Target, a polymerase nucleotidyl transferase domain-containing protein from the Patescibacteria group: MNSNLNQISPKIKEIKKKVVPILKEADVIRSSLFGSVVRGEATKDSDIDMLVELPKEKSLLDLVRLEHKLEEVLGKKVDLVTYNSIHPLLKGYIYRDELRIF

Starting 94-residue minibinder: SLYLKNMVGIYIIQAKDLERRADALIAKVRRVGLPTELDFRVLKLISKIRALIYVSEFAYAGEPDRGTTDEIGELVEAYRRELEGLEREVAAAA

Predicted starting complex, target first:
């Protein structure tokens, strides 16, 4: 169903505009949105779910720092998940509703 | 220091316990047939716990400083609270 949201919602366009500079500055290799925001089911209280891949020399502090900066810019809670930590059972949900940022 | 390294070791043990509990929780969610939203939320938490374990083990091998150690401990506690909330939601829904 979320393939029909390739008619990019204004909300998703706004999110991408705000996050791309931050992700690039943090040397993020790739990133996607997933979850309720992609399905068009997000409320004002919904988390923004994001996948990120960081270079292997980055640390937990870098991931936490990135999450906080994204939260400041978006004004919402952000859940960062890394590609190498995805539970196998979650992969189906993510890839079904994934929207690549870059 | 040896003290900080021992603390991170304790946090790794605690995080692995959270992972085992979350694995049990997802099994229950699926066995009972609870809503997809709960399934998704538990799986996200498991993924975050796994990331915490991975970085904690890296910090342990590399001689953690106090800032890193404190941050790991804070994440363990935050994820514990999130898991406990999900456990209560699942129990109420079952």
């Amino acid at each position: 169903m979320n393939s029909n949201l390739n008619q990019i919602s204004p909300k998703i366009k706004e999110i991408k505009k705000k996050v791309v500079p931050i992700l690039k500055e943090a040397d993020v290799i790739r990133s996607s949105l997933f979850g309720s925001v992609v399905r068009g089911e997000a409320t004002k209280d919904s988390d923004i779910d994001m996948l990120v891949e960081l270079p292997k020399e980055k640390s937990l502090l870098d991931l936490v720092r990135l999450e906080h900066k994204l939260e400041e810019v978006l004004g919402k809670k952000v859940d960062l998940v890394t590609y190498n930590s995805i539970h196998p059972l979650l992969k189906g949900y993510i890839y079904r509703d994934e929207l690549r940022i870059f | 220091s040896l003290y900080l390294k021992n603390m991170v070791g304790i946090y790794i043990i605690q995080a692995k316990d959270l992972e085992r509990r979350a694995d049990a929780l997802i099994a229950k969610v699926r066995r009972v047939g609870l809503p997809t939203e709960l399934d998704f939320r538990v799986l996200k938490l498991i993924s975050k716990i796994r990331a915490l374990i991975y970085v904690s083990e890296f910090a342990y091998a590399g001689e953690p400083d106090r800032g890193t150690t404190d941050e790991i401990g804070e994440l363990v506690e935050a994820y514990r609270r999130e898991l406990e909330g999900l456990e209560r939601e699942v129990a109420a829904a079952a």

The binder's helix 2 lay across three parts of the target: a largely hydrophobic patch (Phe34, His87, Leu89, Leu90, Tyr93), an acidic pair (Asp49, Asp79), and a helix bearing Leu60 and Leu61, which binder helix 3 also reached. All structures and binding changes here were predicted computationally, and none was measured. Each variant was built on the best binder so far, called the template.

## Thr36Ile/Glu71Asp/Leu75Tyr

Thr36 grazed target Tyr93, while Glu71 and Leu75 on helix 3 touched target Leu61 and Leu60, respectively. According to the prediction, this variant bound far worse than the starting design. No reliable binding mode emerged, leaving the cause unclear.

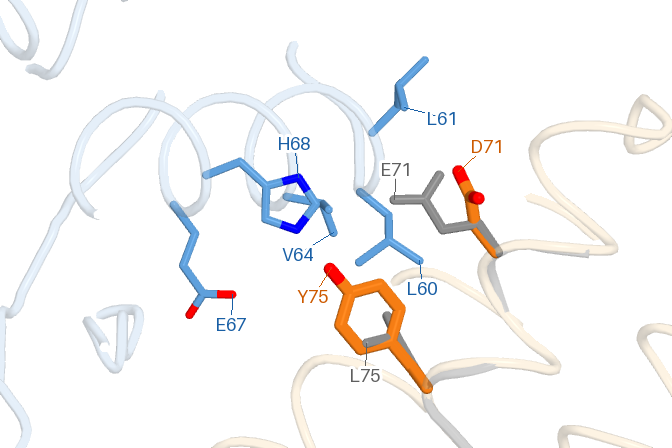
Leu75Tyr and Glu71Asp overlaid on the template's pose, with old side chains gray, new ones orange, and target residues, including Leu60 and Leu61, blue. In every panel, a dashed line is a polar contact in that particular model; the description keeps to bonds found in a majority of the models.

## Thr36Asp/Ile46Trp

On helix 2, Thr36 just reached target Tyr93, and Ile46 rested against target His87. The pair produced much tighter predicted binding and became the template. Asp36 hydrogen-bonded to Tyr93 and packed against it, while Trp46 kept the His87 contact. Either the added hydrogen bond or the broader aromatic surface could have helped.

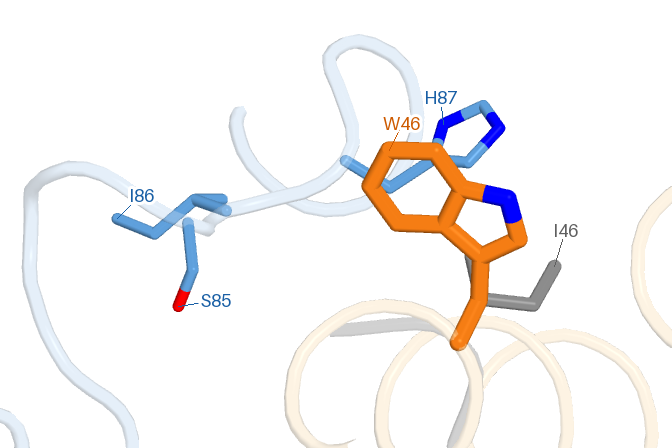
Ile46Trp beside target Ser85, Ile86 and His87.

## Ile26Ala/Phe40Ile/Leu75Tyr

Ile26 brushed target His87 and Leu89, Phe40 contacted target Phe34, Asp49, Leu90 and Tyr93, and Leu75 touched target Leu60. Grafting these mutations onto the template loosened its modelled grip. Ala26 made no lasting contact, Ile40 kept only Tyr93, and Tyr75 shifted to target Val64. Losing the ring that spanned the patch plausibly contributed.

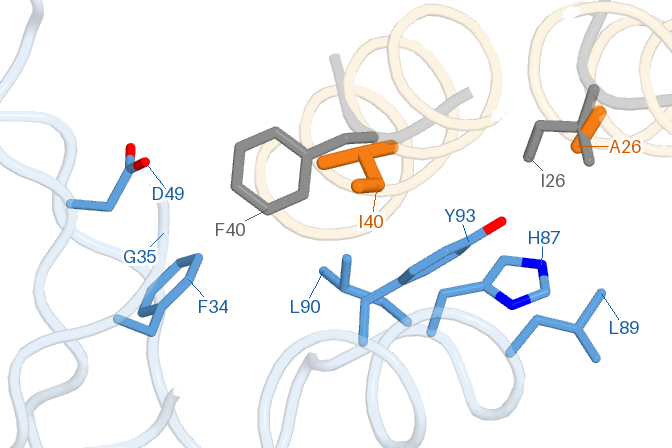
Phe40Ile and Ile26Ala with target Phe34, His87, Leu90 and Tyr93.

## Gly9Lys/Trp46Ile

Gly9 in helix 1 had no stable target contact, and Trp46 lay against target His87. The variant was predicted to bind far worse than the template. Lys9 found no partner and Ile46 still touched His87, but binder Asp36 lost its hydrogen bond to target Tyr93. Tryptophan may have steadied this template, although Lys9 could also have disturbed the fold.

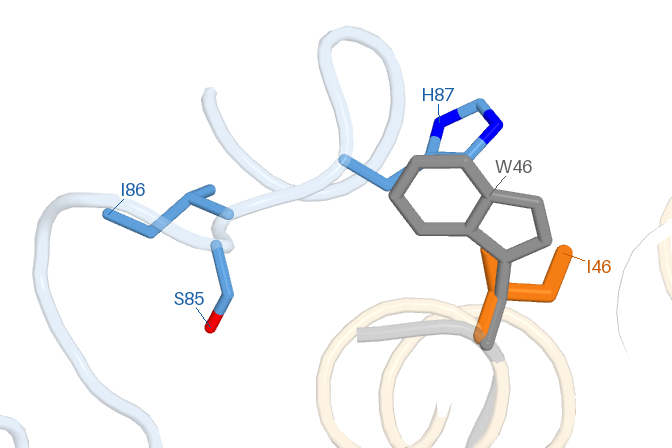
Trp46Ile next to target Ser85, Ile86 and His87.

## Asp23Pro/Leu43Val

Asp23 skimmed target His87, whereas Leu43 sat among target His87, Leu89, Leu90 and Tyr93. Compared with the template, the pair gave much looser computed binding. Val43 reached only the two leucines, and binder Asp36 lost Tyr93. Valine was probably too short, and proline may have distorted helix 1.

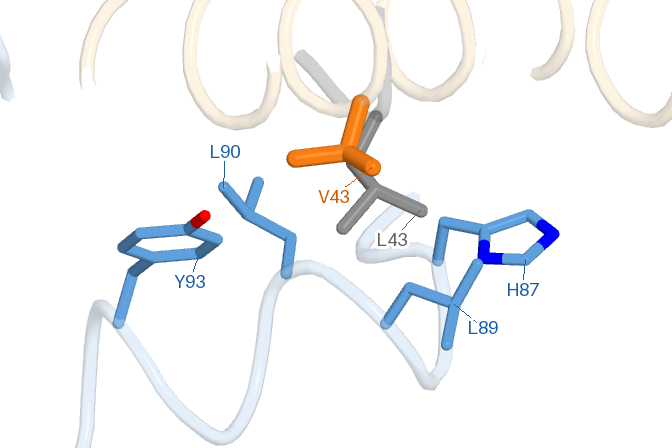
Leu43Val among target His87, Leu89, Leu90 and Tyr93.

## Arg30Ile/Asp36Val/Phe40Met

Arg30 leaned on target Leu89, Asp36 hydrogen-bonded to target Tyr93, and Phe40 spanned the hydrophobic patch. These mutations greatly weakened the template's predicted grip, and the binder could not be placed reliably. Removing a hydrogen bond and an aromatic ring around the same tyrosine may have been too costly.

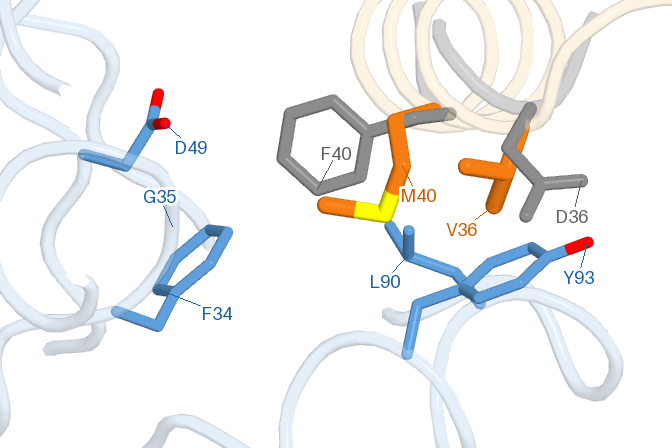
Phe40Met and Asp36Val near target Phe34, Leu90 and Tyr93.

## Leu43Ile/Glu71Trp

Leu43 occupied the middle of the hydrophobic patch, and Glu71 touched target Val64. In the prediction, this variant bound far worse than the template, with no trustworthy complex to inspect. Isoleucine branches closer to the backbone than leucine and may have fitted poorly, but the bulky tryptophan could also have been responsible.

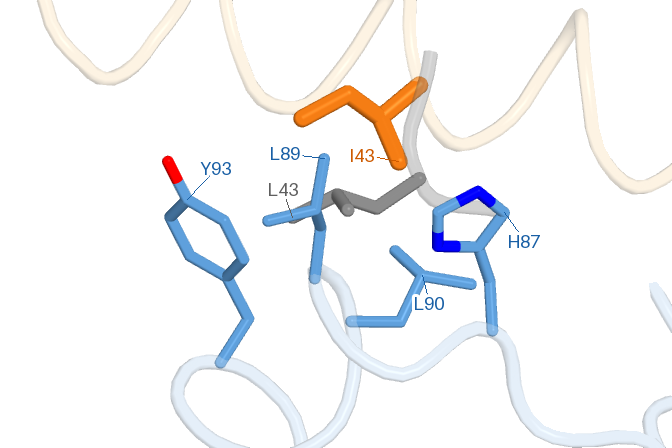
Leu43Ile with target His87, Leu89, Leu90 and Tyr93.

## Leu43Asp/Glu71Trp

The same positions changed again, Leu43 beside target Leu89 and Leu90, and Glu71 beside target Val64. This pair produced much looser predicted binding than the template, and its placement was uncertain. Burying a carboxylate among leucines is usually costly, though Trp71 again confounded the comparison.

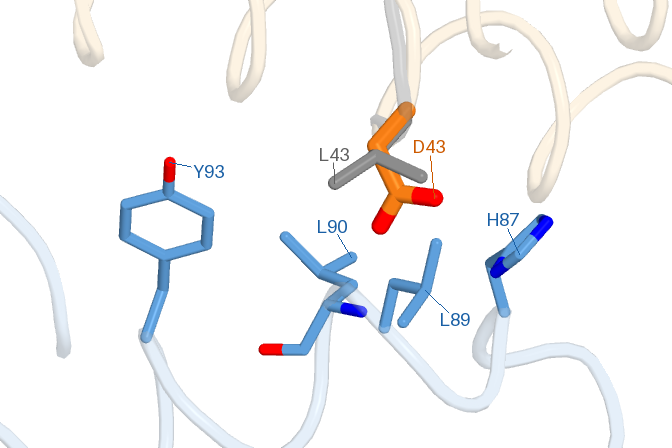
Leu43Asp overlaid on the template's pose near target His87, Leu89, Leu90 and Tyr93.

## Trp46Lys

Trp46 packed against target His87. Putting lysine there sharply loosened the template's modelled grip and left no dependable binding mode. As a single mutation, it suggested that a flexible, charged side chain was a poor substitute for hydrophobic cover over that histidine.

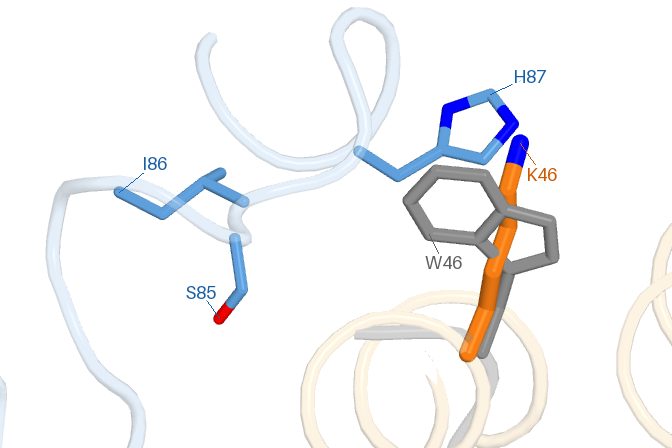
Trp46Lys overlaid on the template's pose beside target Ser85, Ile86 and His87.

## Val55Phe

Val55, toward the end of helix 2, touched target Leu60. The variant was predicted to bind far better and became the template. Phe55 contacted target Ser59, Leu60 and Leu63, and the backbone of binder Ala51 gained a hydrogen bond to target Ser85. The ring probably filled space that valine could not reach.

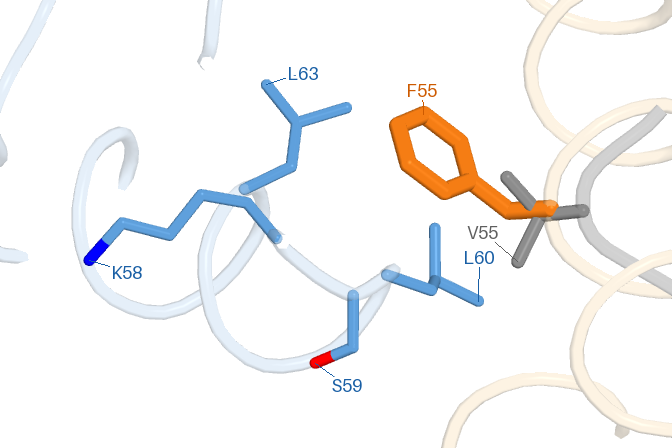
Val55Phe against target Ser59, Leu60 and Leu63.

## Leu43Lys/Lys48Ala

Leu43 sat in the hydrophobic patch, and Lys48 formed a salt bridge with target Asp79. Relative to the template, these mutations gave much weaker computed binding, without a credible docked arrangement. A charge among the target's leucines was a likely problem, perhaps compounded by removing the salt bridge.

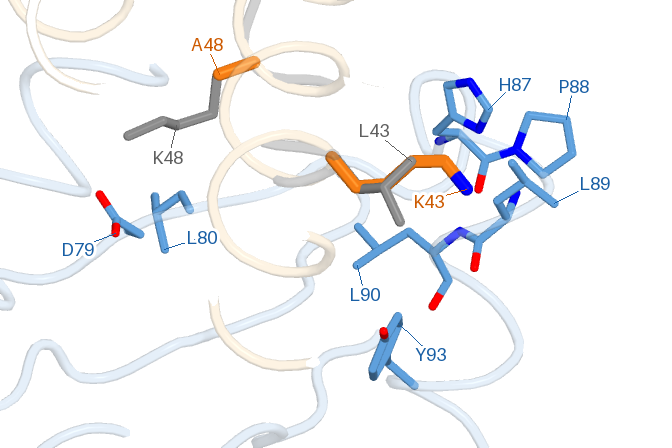
Leu43Lys and Lys48Ala overlaid on the template's pose near target Asp79, Leu89 and Leu90.

## Lys44Leu/Phe55Ala/Leu75Tyr

Lys44 made salt bridges with target Asp49 and Asp79, while Phe55 and Leu75 shared target Leu60. Grafting on this set greatly loosened the predicted grip. Leu44 touched target Phe34 and Asp79 without pairing charges, and Ala55 kept only Leu60. Those losses apparently outweighed new hydrogen bonds from Tyr75 to target Glu67 and His68.

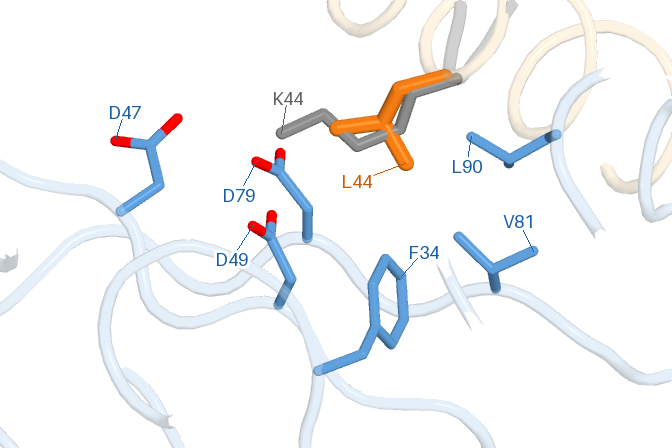
Lys44Leu near target Phe34, Asp49 and Asp79.

## Asp36Leu/Ser47Tyr/Glu71Ser

Asp36 hydrogen-bonded to target Tyr93, Ser47 bonded to the target backbone at Ser85 and His87, and Glu71 touched target Leu61 and Val64. According to the prediction, the variant bound far worse than the template. Its position was unresolved, but tyrosine may have been too large for serine's place against the loop.

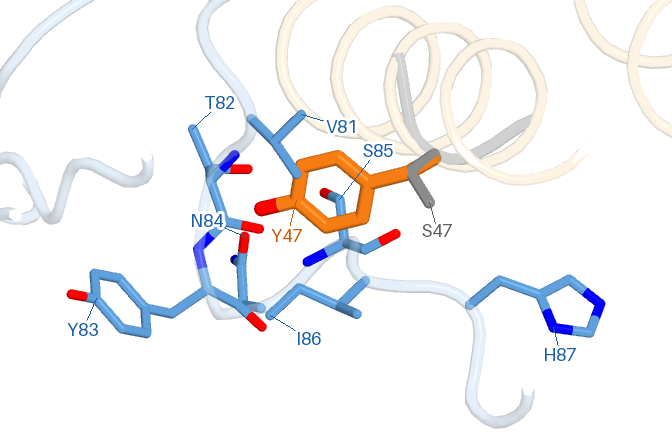
Ser47Tyr overlaid on the template's pose beside target Ser85, Ile86 and His87.

## Lys48Asn/Arg50Lys/Phe58Asn

Lys48 paired with target Asp79 near target Lys77, Arg50 touched target Ser85, and Phe58 grazed target Lys56. The mutations produced roughly equivalent predicted binding, so the template stayed. Asn48 hydrogen-bonded to Asp79, Lys50 kept Ser85, and Asn58 had no lasting partner. Relief from repulsion by Lys77 may have offset the lost salt bridge.

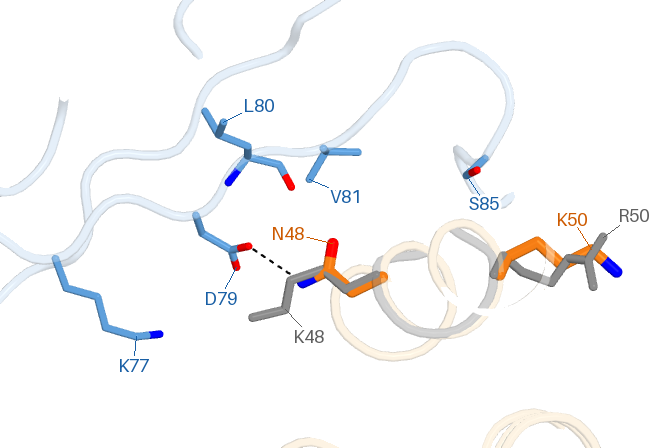
Lys48Asn and Arg50Lys with target Lys77, Asp79 and Ser85.

## Ile26Thr/Ser47Gln/Phe55Leu

Ile26 lightly touched target His87 and Leu89, Ser47 bonded to the target's loop backbone, and Phe55 covered target Ser59, Leu60 and Leu63. These changes severely weakened the template's modelled grip, leaving no reliable structure of the complex. Crowding at position 47 and reduced packing at 55 were both plausible causes.

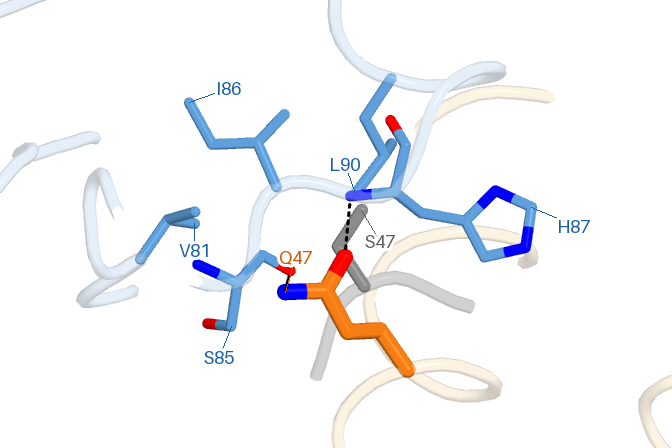
Ser47Gln near target Val81, Ser85 and His87.

## Phe58Lys/Thr68Leu/Leu75Val

Phe58 and Thr68 made only glancing contact with target Lys56 and Leu61, respectively, and Leu75 touched target Leu60. The variant was predicted to bind better and became the template. Binder Lys58 hydrogen-bonded to the backbone of target Lys56 and Lys58, Leu68 met target Ser59, and Val75 kept Leu60. Lysine can donate hydrogen bonds to exposed loop carbonyls, which may have helped, though no mutation was tested alone.

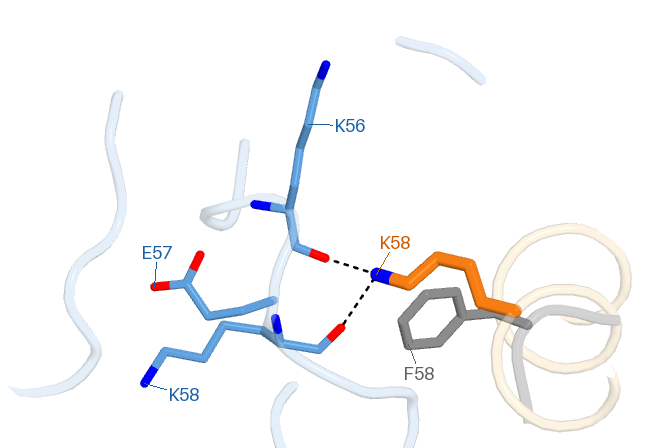
Phe58Lys beside target Lys56, Glu57 and Lys58.

## Trp46Ile/Glu71Leu

Trp46 covered target His87, and Glu71 lay against target Leu61 and Val64. The pair gave about the same computed binding as the template and was not kept. Ile46 retained His87 and Leu71 added target Leu60, while binder Asp36 again lost a hydrogen bond to target Tyr93. Leu71 may have compensated, or the now broader interface depended less on tryptophan.

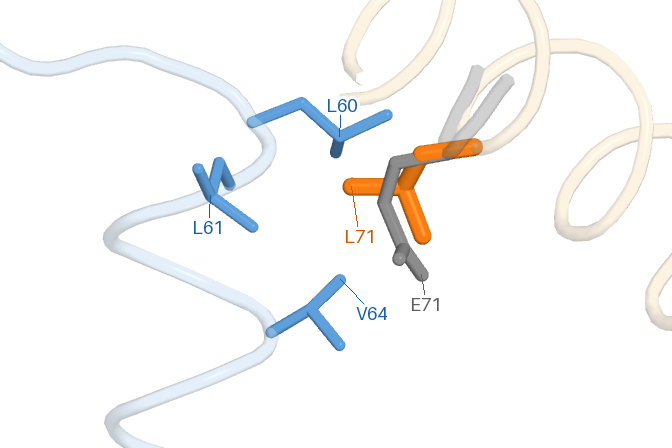
Glu71Leu against target Leu60, Leu61 and Val64.

## Lys48Arg

Lys48 formed its salt bridge with target Asp79, close to target Lys77. Substituting arginine left the predicted grip essentially unchanged, and the template stayed. Arg48 added some packing against Asp79 but kept both the attraction and the nearby like charge, which probably explained the tie.

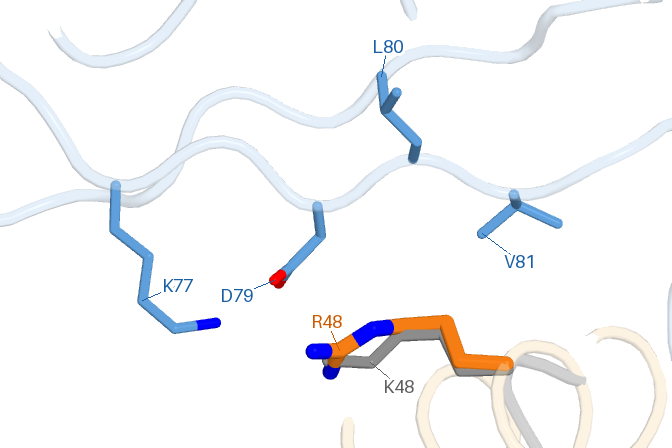
Lys48Arg near target Lys77 and Asp79.

## Asp36Trp/Ser47Met

Asp36 hydrogen-bonded to target Tyr93, and Ser47 to the backbone of target His87. The prediction had this variant binding worse than the template. Trp36 touched target Leu90 and Tyr93, and Met47 packed widely around target Ser85 to His87, but binder Asp39 and Leu43 both lost Tyr93. The added bulk seemed to displace more useful contacts.

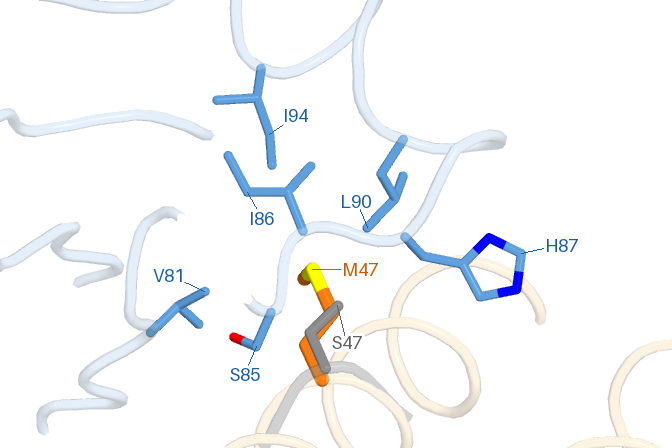
Ser47Met among target Val81, Ser85, His87, Leu90 and Ile94.

## What this target wants

The best design carried Thr36Asp/Ile46Trp/Val55Phe/Phe58Lys/Thr68Leu/Leu75Val. It had a confidently modelled interface and was predicted to bind far better than the start.

Final sequence: SLYLKNMVGIYIIQAKDLERRADALIAKVRRVGLPDELDFRVLKLWSKIRALIYFSEKAYAGEPDRGLTDEIGEVVEAYRRELEGLEREVAAAA

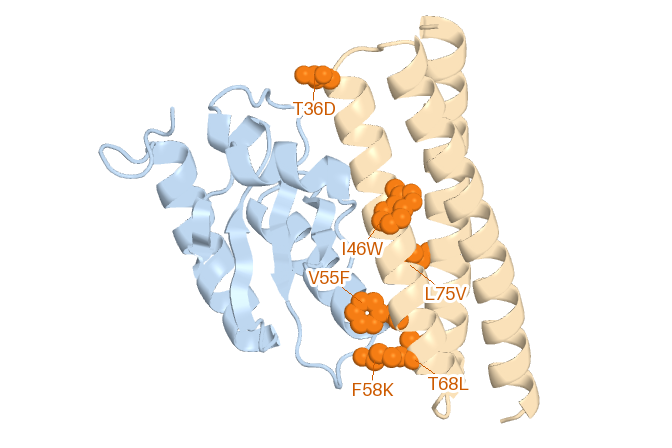
The final complex, with the target pale blue, the binder pale orange, and side chains that differ from the start as orange spheres.

The predictions favored a binder whose helix 2 covered both hydrophobic areas. At the first, that meant Phe40 and Leu43 against target Leu90 and Tyr93, with a hydrophobic residue at 46 over target His87. Tryptophan was the safer choice there, since isoleucine matched it only in a later template alongside Leu71. At the second, Phe55 against target Leu60 and Leu63 was the one improvement traced to a single mutation, with Leu68 and Val75 packing nearby.

The favored polar contacts were Asp36 and Asp39 to target Tyr93, Lys44 to the target's acidic pair, and a small Ser47 and a long Lys58 to the target's loop backbones. Binder position 48 accepted arginine, and also asparagine in a variant carrying lysine at 50.

The predictions argued against lysine at 46 and, less directly, against replacing Phe40, Leu43 or Lys44, enlarging Ser47, shrinking Phe55, or putting tryptophan at 71 or tyrosine at 75. Those latter changes appeared only in combinations, so their individual costs remained uncertain.